Engineer: What surface of the target does this binder cover?

Analyst: A patch of helices and neighboring beta strands on a bacterial metalloregulator, an ArsR/SmtB family transcription factor. The structures and binding effects here are all computed, not measured, and may be mistaken.

Engineer: The target sequence is MSKQRAERSPADAALLFAALGDETRLGLLQRLSRGGPASISALAERFRVTRQGVTKHLHVLAAAGVIEGRREGRQHVWALNPTRLAEAGRCLETIARGWDDALSRLKAHLEDT

The starting nanobody, numbered sequentially rather than by an antibody scheme, is QVQLVETGGGLVQAGGSLRLSCVASGGGAKIYTMGWFRQAPGKERDFVAGIVVEDGTAYYQDSVKGRFTISRDNAKNTVYLQMNSLKPEDTAVYYCKALYSEDGDEDQTDTVWGRGTLVTVSS

This is the structural model for those sequences.
Amino acid sequence: MSKQRAERSPADAALLFAALGDETRLGLLQRLSRGGPASISALAERFRVTRQGVTKHLHVLAAAGVIEGRREGRQHVWALNPTRLAEAGRCLETIARGWDDALSRLKAHLEDT
Amino acid sequence: QVQLVETGGGLVQAGGSLRLSCVASGGGAKIYTMGWFRQAPGKERDFVAGIVVEDGTAYYQDSVKGRFTISRDNAKNTVYLQMNSLKPEDTAVYYCKALYSEDGDEDQTDTVWGRGTLVTVSS
Repeated sequence: MSKQRAERSPADAALLFAALGDETRLGLLQRLSRGGPASISALAERFRVTRQGVTKHLHVLAAAGVIEGRREGRQHVWALNPTRLAEAGRCLETIARGWDDALSRLKAHLEDT
Repeated sequence: QVQLVETGGGLVQAGGSLRLSCVASGGGAKIYTMGWFRQAPGKERDFVAGIVVEDGTAYYQDSVKGRFTISRDNAKNTVYLQMNSLKPEDTAVYYCKALYSEDGDEDQTDTVWGRGTLVTVSS
């Protein structure tokens, strides 16, 4: 038997993608990806929401495990959790691999003809 | 200062169940999220489940969805992890995590971890 990547149902990933499926939250993640860990003040400067609004988004991402907070000196900073984001990426890769598989079957067919 | 104490770990046979509890203490603090992470031998700490305190929305790692349930007792600042249909790959030290602020100042939020509780699932 294959070592199971148990085939994920779409429902298994839905709440993770719901946590990612917000323009502000994706923006926060993109900022953390490019610029590394950041304080709430640094994150709030980049968005059209209040600091309270940014905080609410951070709480959703934290509850979903997508970001982690830690203290660095006197500041609390937020950083990506790459393992949790890899779960979302694997789901998307599985969808994309279906396309690659179709292209591979086409390539094999053309080479046989 | 918020402190988290996990209980409920132990040895269980595959297919069995355990219920973990995490009690948060620390007067005056406002807790925004609570959650569970686990660290298997030789692996990095991994997200298991999380809950937003305000509205109860829960999130789960794919491999535990349908088997594990996170819940919270608002009156007791306690989060639970009900673990059913346990498998040997669930063996890990389970850590509770909370996001909180002293005095309710959202700009000064902080993260605290518990000491962990060992769960061993034998085949």

The first mutant is Y32R/T33I, in the binder's CDR1. Is it a tighter or a looser binder than the start?

Analyst: The start has no reliable placement on the target, so neither old residue has known contacts. The prediction is looser. The mutant doesn't settle either, leaving no contacts to explain why.

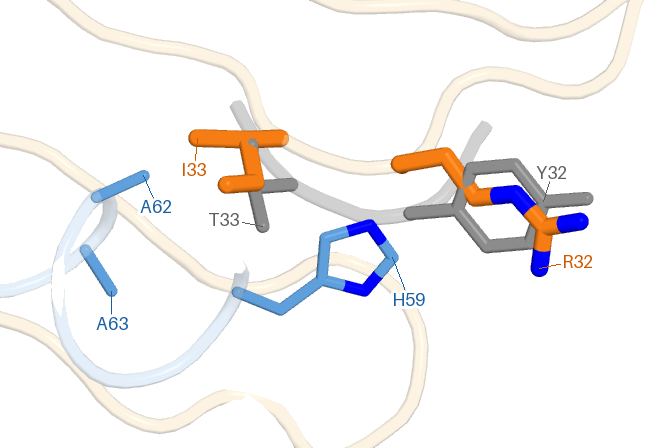
Y32R/T33I near target H59, A62 and A63, with old side chains gray, new ones orange and target residues blue. These views use one predicted model apiece and draw its polar contacts as dashes; only those that persist from model to model count as bonds in the text.

Engineer: I'm considering ordering Y59V/E106Y/T109V, spanning CDR2 and CDR3, again with no old contacts to go on. Does it bind better or worse than the start?

Analyst: Worse, as predicted. Its placement stays uncertain, and no single change can be blamed.

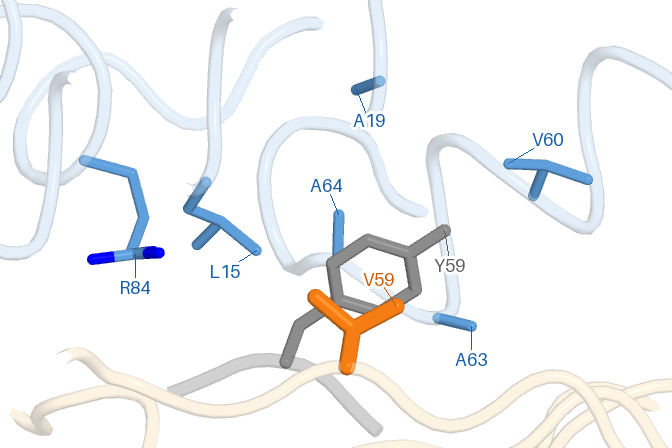
Y59V with target L15, A19, V60, A63, A64 and R84.

Engineer: Is G50A/T109Y, also in CDR2 and CDR3 of the unplaced start, worth synthesizing for tighter binding?

Analyst: No, it is expected to bind worse. Both changes add bulk, but without a dependable pose the cause is unclear. The start remains the incumbent, the best design so far.

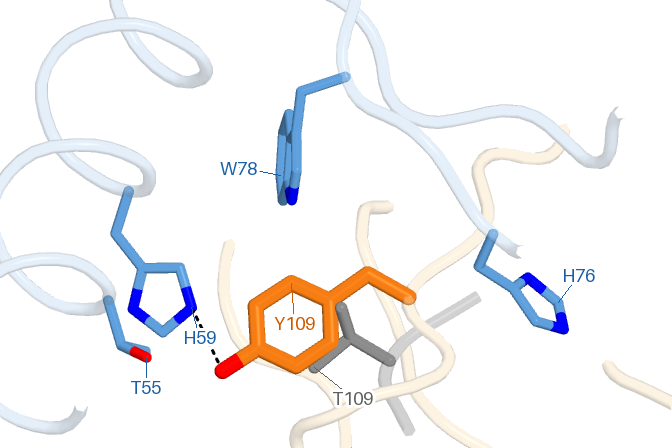
T109Y with target T55, H59, H76 and W78.

Engineer: What does Y32K/L99H/T109V, in CDR1 and CDR3 of that same start, do to binding?

Analyst: Predicted binding becomes stronger, and a definite pose appears. The binder's K32 rests against target H59, its H99 against target W78, and its V109 against target I40 and W78. A ring and a small hydrophobic branch plausibly suit that tryptophan, though this mutant can't divide the credit. All three changes carry forward.

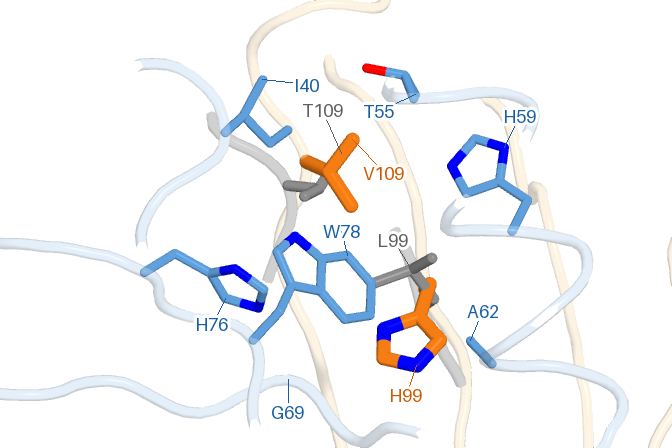
T109V and L99H with target I40, T55, H59, A62, G69, H76 and W78.

Engineer: In the new incumbent, CDR3 residue E106 hydrogen-bonds to target Q52. Is E106I tighter or looser?

Analyst: Looser, by the prediction. I106 only grazes target Q52 and T55. Isoleucine's side chain can't hydrogen-bond, so it probably gives up a polar contact for very little packing.

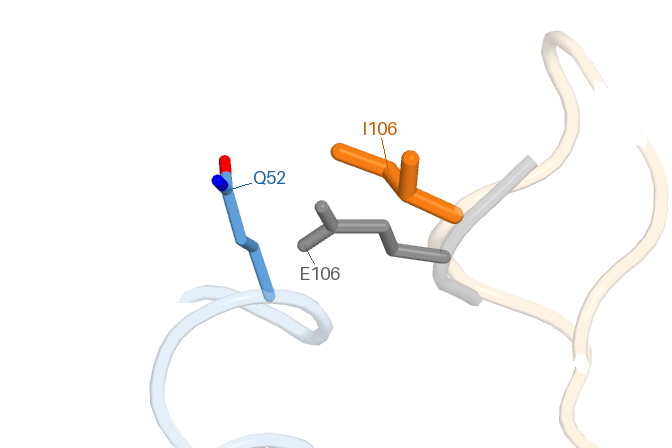
E106I with target Q52.

Engineer: T111, in CDR3, lies against target G69 and hydrogen-bonds to target H76. If I order T111E, do I get better or worse binding?

Analyst: Computed binding drops, and the pose becomes uncertain. A longer, negative side chain may sit badly near the target's acidic E68.

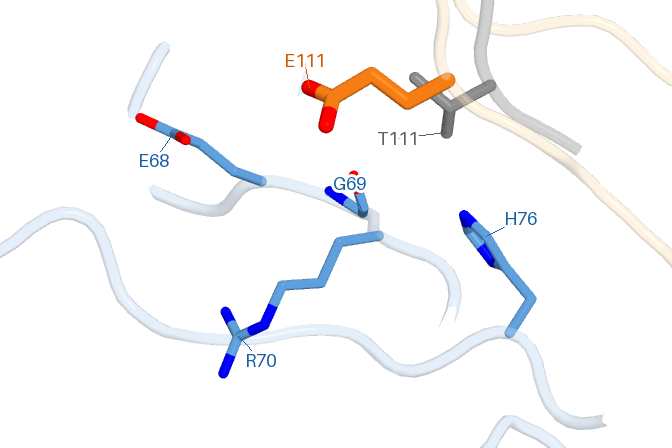
T111E with target E68, G69, R70 and H76.

Engineer: H99L puts leucine back where the binder's histidine meets target W78. Is it worth making?

Analyst: No, it is predicted to bind far worse, with no trustworthy pose. This isolates one of the earlier changes: K32 and V109 don't suffice without H99. Histidine's flat, polar ring likely offers something that a purely hydrophobic side chain cannot.

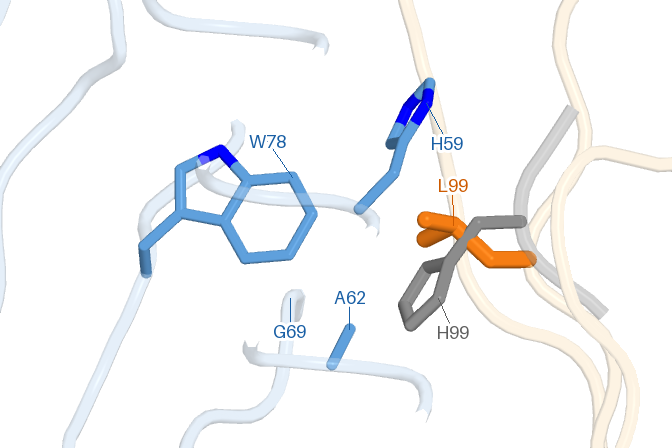
H99L with target H59, A62, G69 and W78.

Engineer: H99L/T111Y replaces both that histidine and the threonine touching target G69 and H76. What is the consequence?

Analyst: Modelled binding becomes much weaker, again without a settled pose. H99L does that alone, so we learn only that tyrosine at 111 doesn't rescue it.

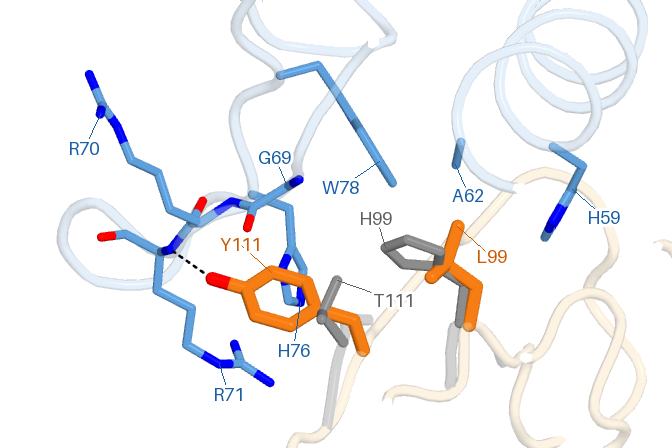
T111Y and H99L with target H59, A62, G69, R70, R71, H76 and W78.

Engineer: The binder's D107, in CDR3, sits against target R51. Is D107Q tighter or looser?

Analyst: Neither; predicted affinity about matches the incumbent's. Q107 keeps the contact with R51, which suggests the negative charge matters little in this pose. D107 stays.

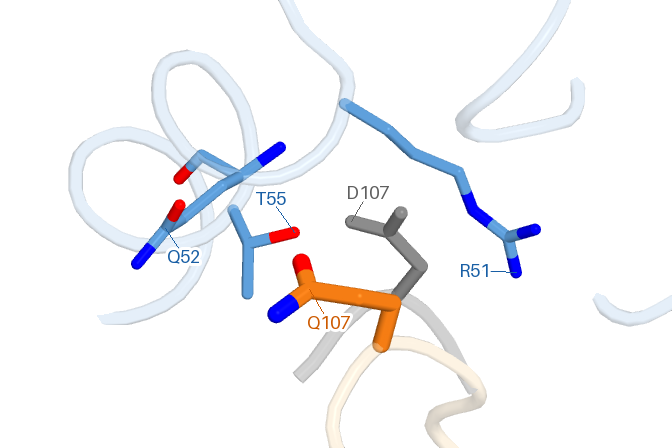
D107Q with target R51, Q52 and T55.

Engineer: G50, in CDR2, just brushes target A63. Before I order G50E, does it bind better or worse?

Analyst: Far worse in the prediction, and it has no clear placement. Glycine probably lets the target's alanine-rich helix come close, whereas glutamate would push bulk and charge against a nonpolar surface.

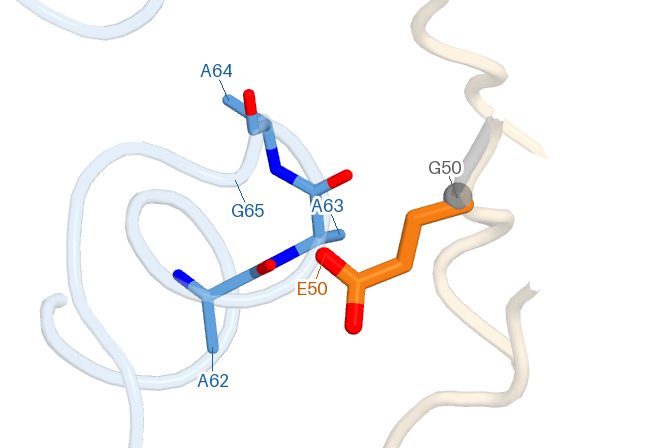
G50E, laid onto the earlier design's pose, with target A62, A63, A64 and G65.

Engineer: K97, at the base of CDR3, makes only slight contact with target A62. Does K97W merit synthesis?

Analyst: Probably not; computed binding looks about unchanged. W97 merely skims target A62 and A63, while the binder's V52 loses target A63 and its V109 loses target I40. The large ring seems to find nothing to fill, and K97 stays.

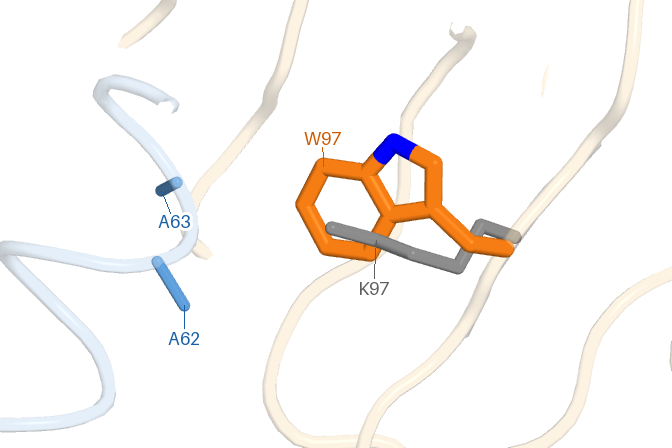
K97W with target A62 and A63.

Engineer: Back at E106 and its hydrogen bond to target Q52, what effect does E106W have?

Analyst: Predicted binding becomes much weaker, and the pose is no longer dependable. Together with E106I, this suggests the position prefers a polar or acidic side chain to a hydrophobic one, with tryptophan's bulk perhaps adding to the cost.

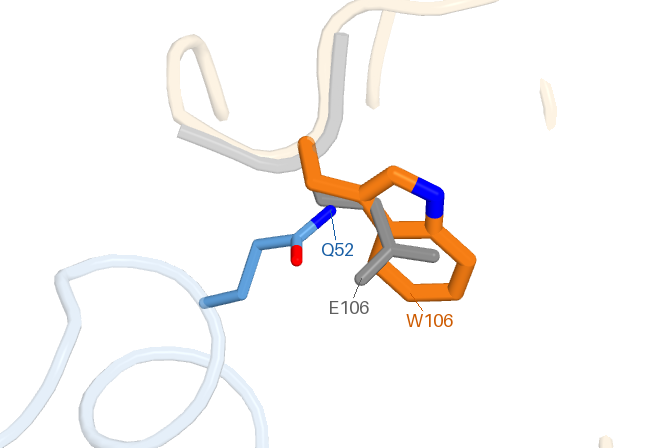
E106W with target Q52.

Engineer: In CDR3, Q108 has no consistent target contact, and T111 still touches target G69 and H76. Is Q108Y/T111N tighter or looser?

Analyst: Far tighter, as modelled. Y108 lies against target H76, while N111 contacts target E68 and hydrogen-bonds to the backbone of G69. The binder's K97 gains a salt bridge to E68, and its H99 reaches E68 too. Some contacts go: binder Y60 with target R84, K65 with target D12, and D107 with target R51. A closer fit along the target's strands seems to outweigh those losses. Neither change is isolated, and both carry forward.

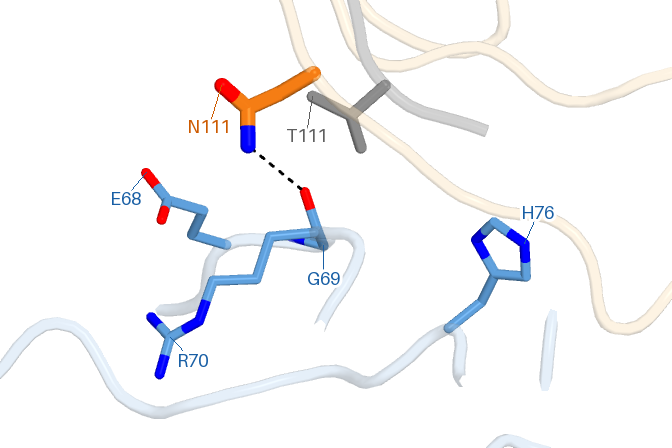
T111N with target E68, G69, R70 and H76.

Engineer: The binder's Y59, in CDR2, now spreads across target L15, A19, A63 and A64. Would an order of Y59V alone bind better or worse?

Analyst: Better; predicted binding improves. V59 touches only A64, but the binder's V52 gains target H59 and V60. Binder D46 also moves away from the like-charged target E87, while binder D62 loses target D12. The smaller side chain may let CDR2 settle closer to the helix. Its earlier appearance came with other changes on an unplaced design, so the background probably matters. This mutant becomes the incumbent.

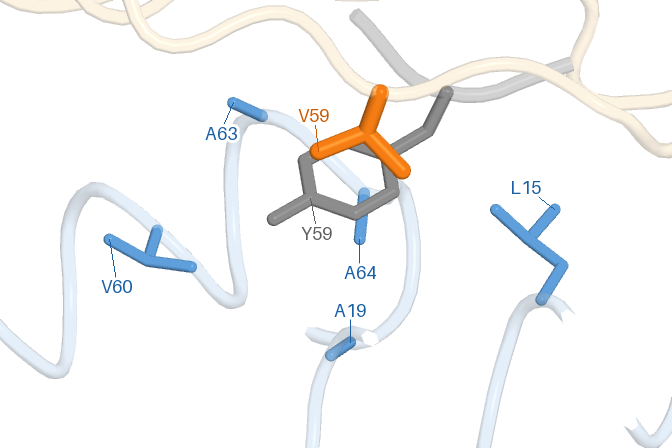
Y59V with target L15, A19, V60, A63 and A64.

Engineer: Y108 now hydrogen-bonds to target R71 and contacts H76. V109 nestles against target G69, H76 and W78, with a backbone hydrogen bond to H76. Is Y108R/V109L worth synthesizing?

Analyst: No, it is expected to bind far worse. R108 keeps H76 but puts a positive charge beside R71. L109 keeps W78 and the backbone bond, but trades its G69 and H76 packing for target H59. The binder's H99 loses both its packing and its hydrogen bond at G69, and V52 loses target H59. New contacts from binder T33, H99 and E106 to target A63, A62 and H59, respectively, don't compensate. Repulsion and a displaced loop are both plausible causes.

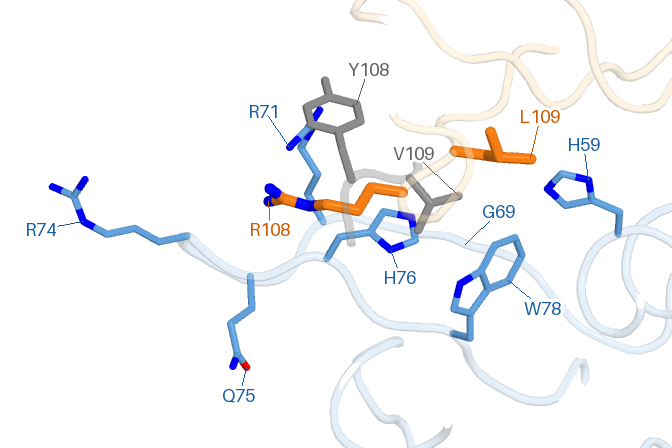
V109L and Y108R with target H59, G69, R71, R74, Q75, H76 and W78.

Engineer: Take Y108M/D110Y/N111G, all in CDR3. Y108 engages target R71 and H76, D110 lightly touches target G69, R70 and R71, and N111 bonds to the G69 backbone. What happens to binding?

Analyst: It becomes much weaker in the prediction, with no reliable pose. Methionine lacks tyrosine's ring and hydroxyl, and glycine lacks asparagine's amide, so lost contacts along the strands are a likely cause. The share of D110Y can't be separated.

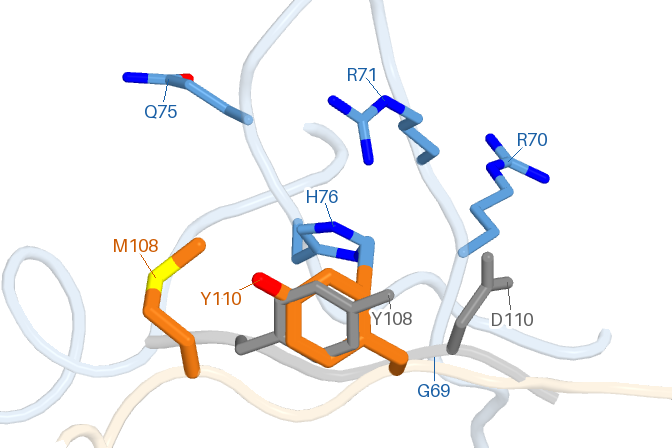
D110Y and Y108M with target G69, R70, R71, Q75 and H76.

Engineer: Which design is best overall?

Analyst: The one carrying Y32K/Y59V/L99H/Q108Y/T109V/T111N. It has a confidently modelled interface and is predicted to bind far better than the start.

Its sequence is QVQLVETGGGLVQAGGSLRLSCVASGGGAKIKTMGWFRQAPGKERDFVAGIVVEDGTAVYQDSVKGRFTISRDNAKNTVYLQMNSLKPEDTAVYYCKAHYSEDGDEDYVDNVWGRGTLVTVSS

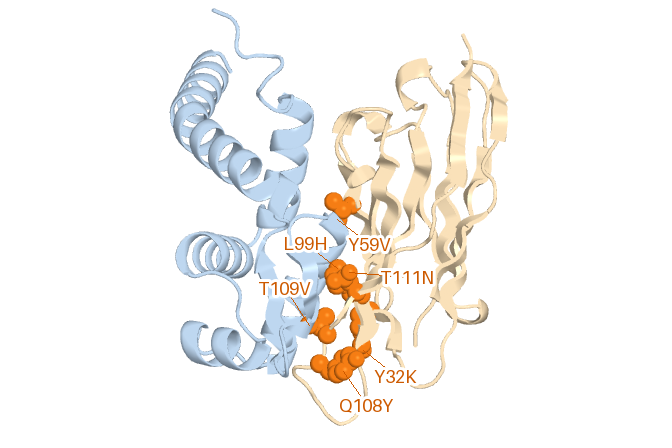
The whole final complex, with the target pale blue, the binder pale orange and side chains that differ from the start as orange spheres.

Engineer: So what does this target want from a binder?

Analyst: The predictions favor a CDR3 fitted closely to the target's strands. The firmest evidence is for histidine at binder position 99, against target E68, G69 and W78 and bonded to the G69 backbone. Around it, they favor tyrosine at 108 for target R71 and H76, a compact valine at 109 for G69, H76 and W78, and asparagine at 111 for the G69 backbone, though these come from combined changes. Charges are complementary in the final model: binder K97 pairs with target E68, and binder E106 with target R51. Binder D107 hydrogen-bonds to target S41.

On the helices, the predictions favor small residues in CDR2: glycine at 50, V52 against target H59 and V60, and V59 against target A64. Binder K32 and T33 also meet target H59, while the framework's F47 covers target L15 and A63 to G65, and its D62 touches target A11. The predictions argue against leucine at 99, glutamate at 50 or 111, hydrophobic replacements at 106 and, less certainly, a positive charge facing target R71.